# A helical minibinder for Vibrionaceae NosA

The starting design is a 72-residue, three-helix minibinder set against NosA, a type III export apparatus protein from Vibrionaceae.

Target sequence: MLDQMMKSLAVTLGVEDFIASNNGSYDIEVDQMSLTIRKQSSWLVWETVLPFQFEQHLNYQQEQALKHCMQLSLKTLRNAQSTLTVDHNNQLMVQGKMSMVNAAQEEFYSQLSQHVNLVAQFSDLLEHQSVNHSVNHRVWIP

Starting binder: MEKSLEERIVDIFIEAVKELIEEYKDSEDAEELLENIRIFLDEFGEFFADDESFNYFRVEVTKIIYDFLNSQ

The two are predicted to dock like this:
């Protein structure tokens, strides 16, 4: 079922067929975002690792950005079925899932689209404070 | 004694939940927000960093929700 859903997704996106890994998972790129899509029991699971690494000491702007990302995730959870998490390597991730029981291709595409939009919003919030930090030498940055 | 980066991020997420619930306390959307938090705790915990971090987050967020509901 995942293979057929991925084949249909490639047609919808107008791209070549996606190739599964040896374990049956799919690693794809949409709008320069990495997605891993896999079957887990009766769930379709997808995730994007955010390419932001934090130093051991978080500054105030980074803390505020993380709060806003978590709050956005919780406010939209019912619609997007995706949420912000953190892994053992201090990597922020956006993970989502849907039931494969009665799964519709339209719902799959919609959920992935919402996932991509959410990842973009998180990236904007997190990248914004990093850019400000590197530009201004006249502001105290303790 | 110093918290790891992961532990700091989890504490920030707990603070984010607390601030969000406070923001919504008089809102018509408060019930929807609480339901979304419940769905996260029930269905997305397996994706969290590790079981200990998720259990800590879950316990603290549950306390926040309980205190909020009893203050109504």
């Amino acid at each position: 079922m995942l293979d057929q859903m991925m084949k249909s997704l490639a047609v919808t996106l107008g791209v070549e067929d996606f190739i599964a890994s040896n374990n049956g998972s799919y690693d794809i790129e949409v709008d320069q975002m990495s997605l891993t899509i896999r079957k887990q029991s009766s769930w379709l699971v997808w995730e994007t690792v955010l390419p932001f690494q934090f130093e051991q000491h978080l500054n105030y702007q980074q803390e505020q950005a993380l709060k806003h990302c978590m709050q956005l995730s919780l406010k939209t959870l019912r619609n997007a079925q995706s949420t912000l998490t953190v892994d053992h390597n201090n990597q922020l991730m956006v993970q989502g899932k849907m039931s494969m029981v009665n799964a519709a291709q339209e719902e799959f595409y919609s959920q992935l689209s919402q996932h991509v939009n959410l990842v973009a919003q998180f990236s904007d919030l997190l990248e914004h404070q990093s850019v400000n930090h590197s530009v201004n030498h006249r502001v105290w940055i303790p | 004694m110093e918290k790891s980066l992961e532990e700091r991020i989890v504490d920030i997420f707990i603070e984010a939940v607390k601030e969000l619930i406070e923001e919504y306390k008089d809102s018509e959307d408060a019930e929807e927000l609480l339901e979304n938090i419940r769905i996260f705790l029930d269905e997305f915990g397996e994706f969290f960093a590790d079981d200990e971090s998720f259990n800590y987050f879950r316990v603290e967020v549950t306390k926040i929700i309980y205190d909020f509901l009893n203050s109504q």

Helix 1 lies along the target's Leu66, Lys67 and Met70, while helix 2 covers its Leu74 and Leu77 and reaches the neighbouring strands. The following loop pairs its backbone with target Val86. All structures and binding effects here are inferred by computation, not observed. Each variant is built on and compared with the reference, the best design so far.

## The central hydrophobic surface

The first variant is Glu15→Ala/Phe40→His. Binder Glu15 forms a salt bridge with target Lys67, and Phe40 rests on target Met70, Leu74 and Thr83. The pair is predicted to diminish binding. The pose shifts, the bridge disappears and His40 lies against target Leu77 instead. Either loss could be responsible.

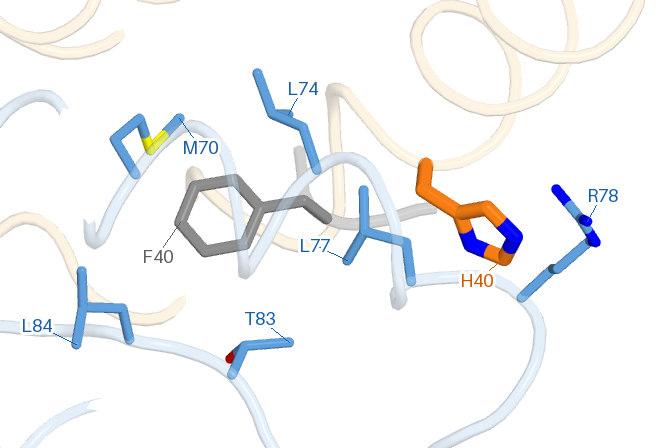
Phe40→His near target Met70, Leu74 and Leu77, with the old side chain gray, the new one orange and target residues blue. These views use one predicted model apiece and draw its polar contacts as dashes; the text counts only contacts that most of the models share.

In Phe13→Tyr/Glu19→Ala/Glu32→Ile/Phe48→Tyr, the main contacts at stake are Phe13 with target Leu66, Met70 and Leu84, and Glu19's salt bridge to target Lys67. This variant is less likely to bind, by the model. Tyr13 hydrogen-bonds to target Thr83 but leaves Leu66 and Leu84, and both bridges to Lys67 vanish. New polar contacts apparently do not repay these losses.

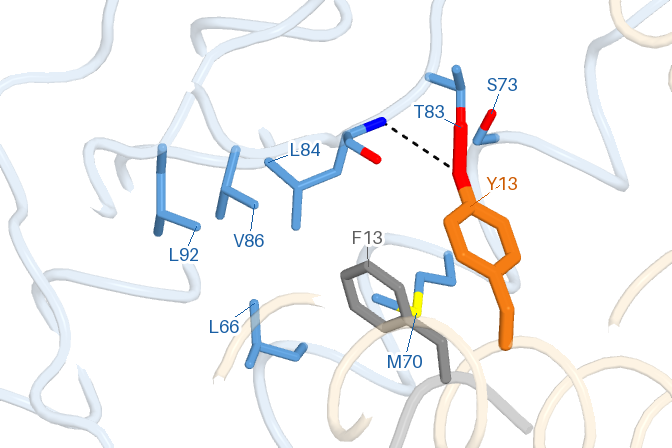
Phe13→Tyr among target Leu66, Met70, Thr83 and Leu84.

Ile9→Val/Phe13→Leu/Glu15→Arg/Phe48→Asn revisits Phe13 and Glu15, along with Ile9, which touches target Val86. It is predicted to be damaging. Leu13 retains only target Met70, and Arg15, though paired with target Glu63, brings positive charge close to Lys67. Thinner packing and repulsion may both contribute.

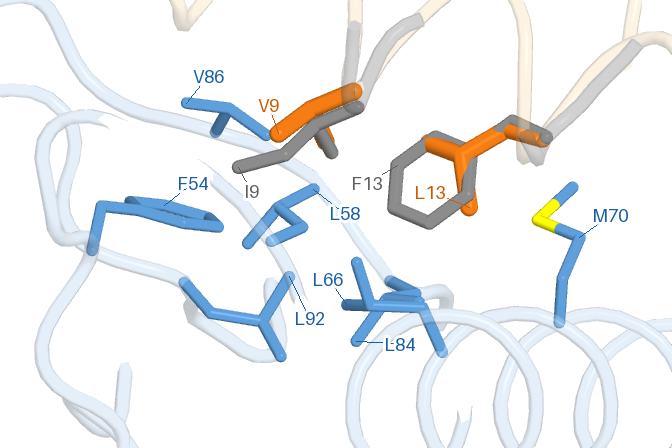
Phe13→Leu and Ile9→Val near target Phe54, Leu66, Met70 and Val86.

Leu5→Val/Glu32→Met/Phe40→Gln/Phe48→Met alters the central Phe40 and also Leu5, which sits on target Phe54, Leu58 and Asn90. Predicted binding is about unchanged, so the reference stays. Binder Gln40 hydrogen-bonds to target Ser73 and the Leu84 backbone, while binder Phe44 takes over contact with Met70. That compensation may explain why the ring is dispensable here.

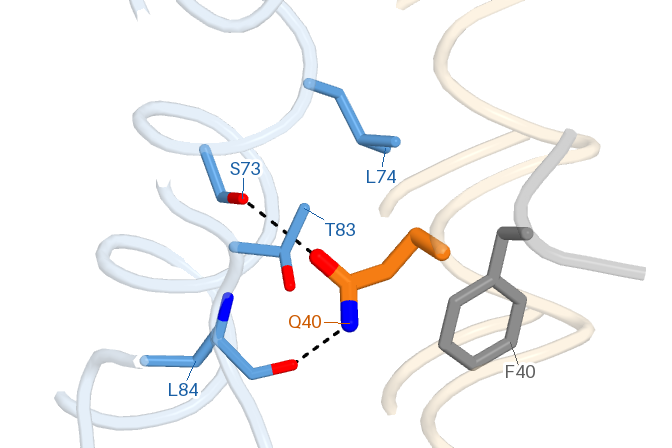
Phe40→Gln near target Ser73, Leu74 and Leu84, with the old binder laid onto the new pose.

Next is Ile9→Trp/Val17→Ile/Leu20→Ser/Asn36→Arg. Beyond Ile9's contact with target Val86, Leu20 touches target Gln71 and Lys75, and Asn36 bonds to the backbone of Leu74 and Lys75. The set is predicted to be tolerated, without improving on the reference. Trp9 spreads across the hydrophobic patch, but binder Phe13 loses target Leu66 and Leu84, suggesting that the rings compete. Arg36 keeps the bond to Lys75.

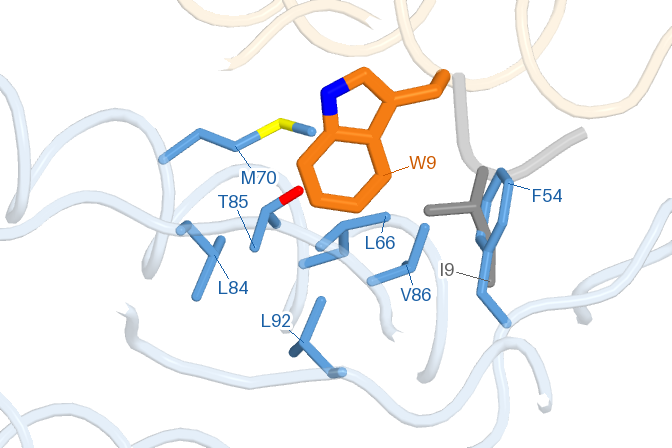
Ile9→Trp among target Phe54, Leu66, Met70, Leu84 and Val86.

## The start of helix 1 and its neighbours

Glu6→Leu changes a residue whose only contact is a backbone hydrogen bond with target Asn90. This mutation is predicted to boost binding and enters the reference. Leu6 keeps the bond and adds packing against target Val86, whose nonpolar surface probably suits leucine better than a carboxylate.

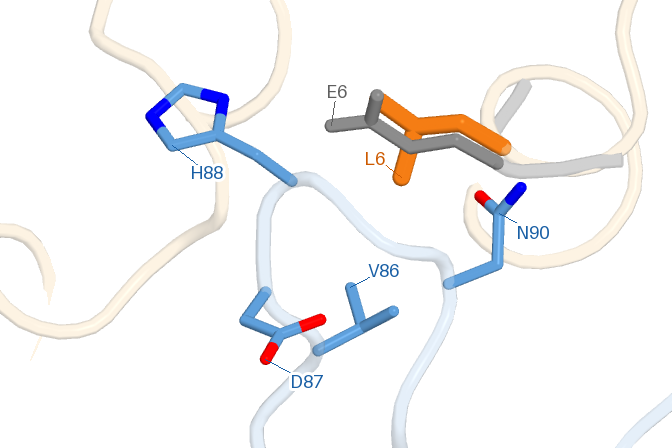
Glu6→Leu beside target Val86 and Asn90.

Leu5→Gln/Ile12→Met/Phe40→Ser/Phe44→Gln spans both binding helices. Ile12 lies on target Glu63, Leu66 and Lys67, and Phe44 on target Leu77, Gln81 and Thr83. The model finds this variant far less likely to bind. The binder shifts, Ser40 leaves target Met70 and Leu74, and Gln44 only grazes the surface. Removing both rings plausibly leaves neither to cover for the other.

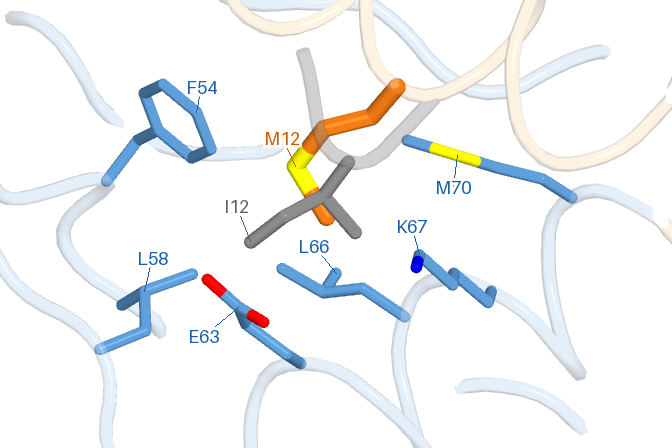
Ile12→Met near target Phe54, Glu63, Leu66 and Met70.

Glu2→Asn/Leu5→Phe/Ile12→Leu/Glu43→Met again varies positions 5 and 12, plus the free Glu2 and Glu43, which has a backbone bond with target Lys97. The model sees little difference, and the reference stands. Phe5 covers much the same surface as leucine, Leu12 keeps only target Glu63, and Met43 preserves the backbone bond. These positions seem permissive.

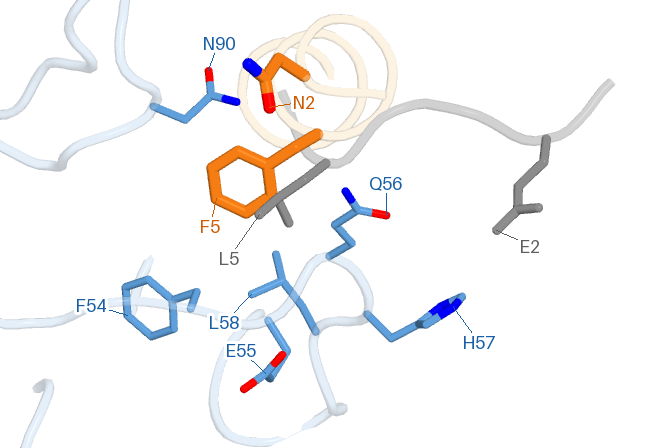
Leu5→Phe and Glu2→Asn, with target Phe54, Leu58 and Asn90.

Arg8→Gln replaces the binder's salt-bridge partner for target Glu63. It is predicted to be tolerated but brings no gain. Gln8 bonds to the backbone of target Gln56 and Leu58, perhaps offsetting the lost charge pair.

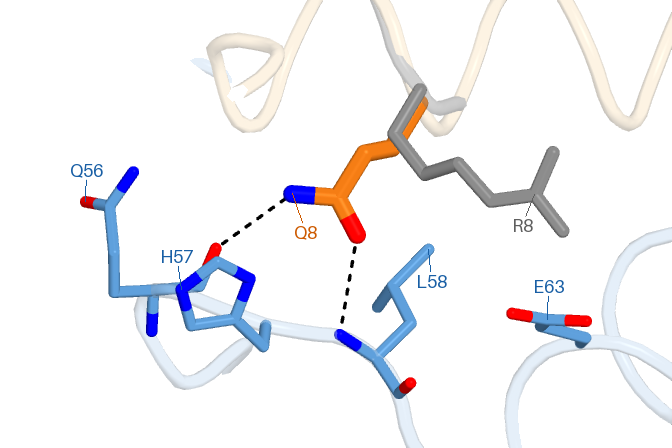
Arg8→Gln near target Gln56, Leu58 and Glu63.

## The charged rim

Arg8→Lys/Glu19→Trp/Glu32→Gln/Glu43→Ser touches salt bridges from Arg8, Glu19 and Glu32 to target Glu63, Lys67 and Arg78, respectively. Predicted binding holds steady, and the reference is kept. Those bridges all go, with Lys8 and Trp19 barely reaching the target. Exposed ion pairs may be worth little because water competes for them, and binder Glu15 remains to pair with Lys67.

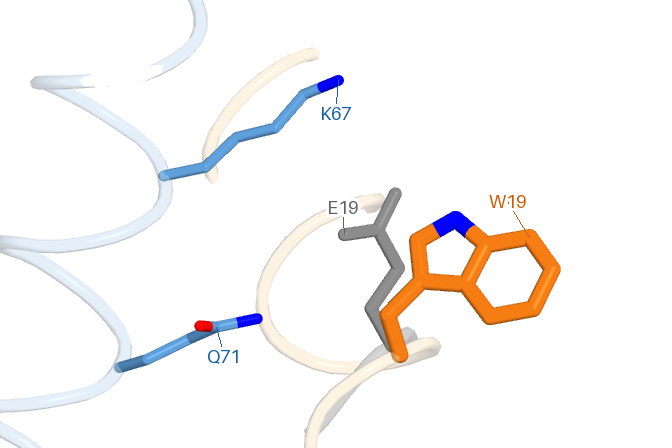
Glu19→Trp near target Lys67 and Gln71.

In Asn36→Asp/Ile37→Gln, the original asparagine bonds to the target's Leu74 backbone and the isoleucine packs against that same residue. The pair is predicted to diminish binding sharply. Asp36 turns to target Arg78 and, although Gln37 picks up a backbone bond, the pose shifts and binder Phe40 loses Met70 and Leu74. Unlike asparagine or arginine, aspartate cannot donate a side-chain hydrogen bond, which may contribute alongside the added polarity at 37.

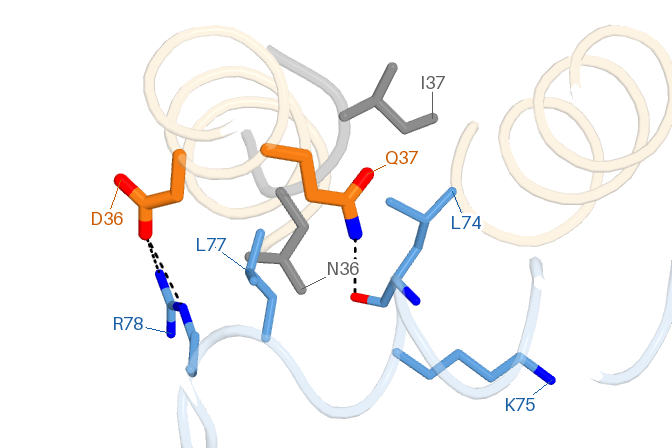
Asn36→Asp and Ile37→Gln near target Leu74, Leu77 and Arg78.

## The target's strands

Met1→Gly/Phe47→Tyr combines a terminus that makes no steady contact with a ring lying on target Val45, Thr85, Gln95 and Lys97. The pair is predicted to be advantageous and is carried forward. Tyr47 hydrogen-bonds to target Gln40 and packs against it and Gln95. A hydroxyl suits these amides, making tyrosine the likelier cause, though it is not tested alone.

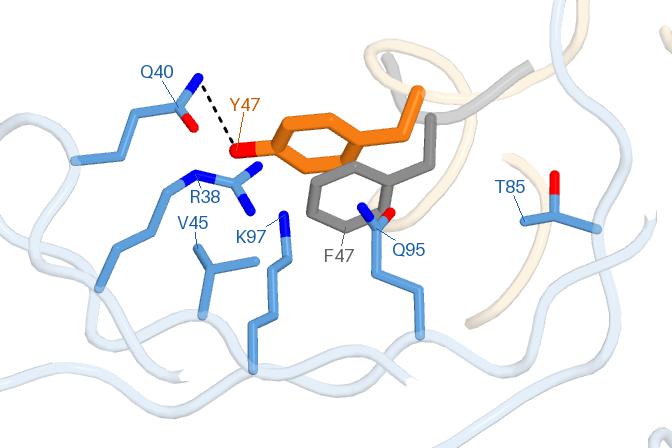
Phe47→Tyr near target Gln40, Val45 and Gln95.

Phe44→Arg/Ala49→Met alters the ring over target Leu77, Thr83 and Lys97 and the loop residue paired with Val86. The variant is about as likely to bind, by the model, and is not adopted. Arg44 still packs on target Leu77 and Thr83 and adds backbone bonds to Leu77 and Ala80, so its long chain may substitute for the ring. Met49 touches target Val86, while binder Leu6 and Ile9 lose it.

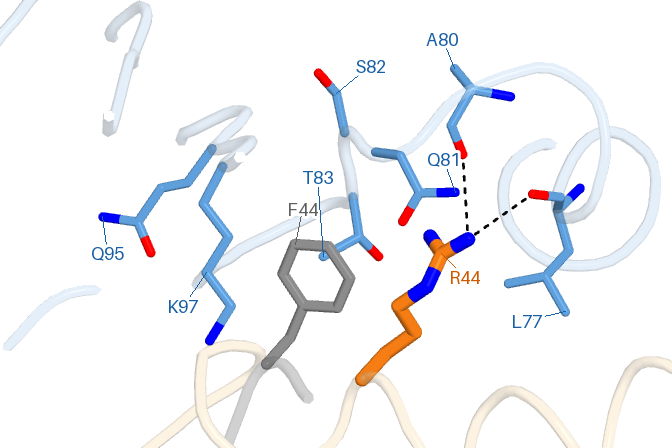
Phe44→Arg near target Leu77, Ala80, Gln81 and Thr83.

## Helix 1 and the flanking contacts

Phe13→Ala/Glu46→Lys replaces the ring now touching target Leu66, Met70, Leu84 and Val86, and a glutamate bonded to target Gln40. It is predicted to be severely damaging. Ala13 reaches only Met70, and binder positions 46 and 47 both lose their bonds to Gln40. An emptied pocket fits the earlier results at 13, although Lys46 near target Lys97 may share the blame.

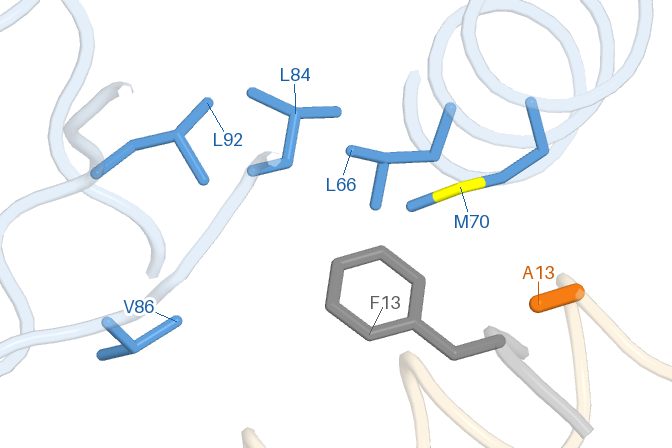
Phe13→Ala among target Leu66, Met70, Leu84 and Val86.

Leu5→Lys/Ile12→Thr/Glu35→His/Ala49→Gly changes the contacts with target Phe54, Leu66, Arg78 and Val86, in that order; Glu35's is a salt bridge. The result is more likely to bind, by the model, and becomes the reference. Lys5 still packs on target Phe54 while bonding to the Phe54 and Glu55 backbone. Thr12 keeps isoleucine's partners, His35 hydrogen-bonds to Arg78, and Gly49 extends the backbone pairing to His88. The added backbone bonds may help, but no mutation is isolated.

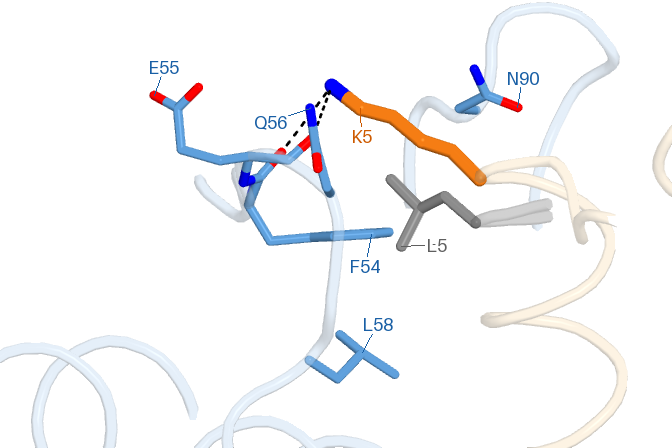
Leu5→Lys near target Phe54, Glu55 and Asn90.

In Ala16→Lys/Leu20→Phe/Leu33→Tyr/Glu43→Lys, Ala16 sits against target Lys67 and Met70, both leucines touch target Leu74, and Glu43 meets Lys97. The set is predicted to diminish binding greatly. The model cannot place the binder reliably, so contacts offer no explanation. Crowding, or lysines facing target lysines, are possibilities.

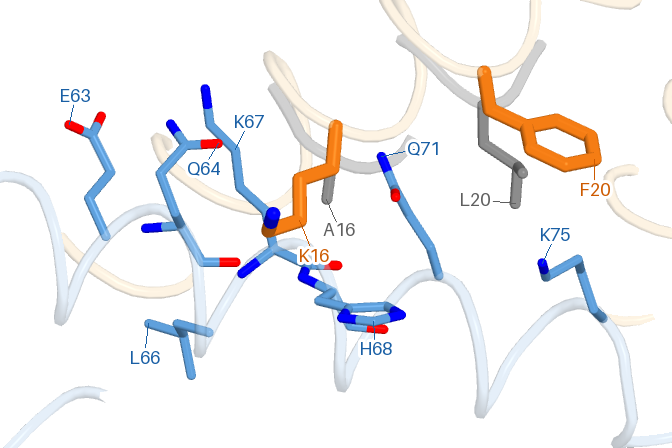
Ala16→Lys and Leu20→Phe near target Lys67, Gln71 and Lys75, with the variant laid onto the earlier design's pose.

## The resulting interface

The best design carries Met1→Gly/Leu5→Lys/Glu6→Leu/Ile12→Thr/Glu35→His/Phe47→Tyr/Ala49→Gly. It is predicted to bind far better than the start, with a confidently modelled interface.

Final binder: GEKSKLERIVDTFIEAVKELIEEYKDSEDAEELLHNIRIFLDEFGEYFGDDESFNYFRVEVTKIIYDFLNSQ

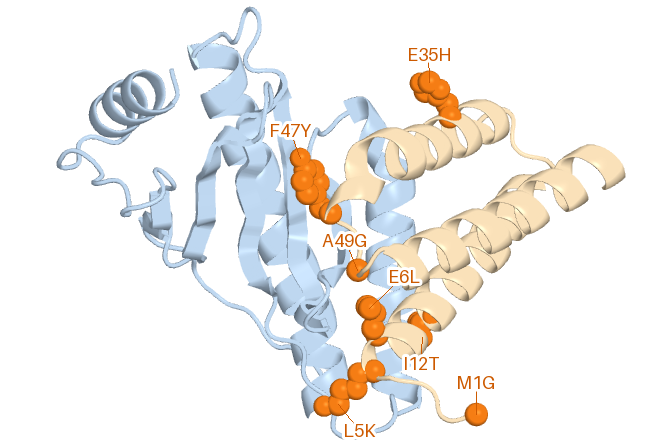
The final complex, with the target pale blue, the binder pale orange and changed side chains as orange spheres.

The predictions favor a hydrophobic centre: binder Phe13 over target Leu66, Met70 and Leu84, Leu6 against Val86, and Ile37 and Phe40 over Leu74, supported by Phe44. Around it they favor a hydrogen-bond donor at binder position 36, tyrosine at 47 facing target Gln40, and backbone bonds from Lys5 and Gly49. Binder positions 5, 8 and 12 accept varied side chains, and several rim salt bridges appear expendable, although both variants lacking Glu15 fare worse.

The changes to avoid, all inferred from combined mutations, are replacing Phe13, removing the rings at 40 and 44 together, pairing Asp36 with Gln37, and adding bulk or positive charge opposite the target's lysines.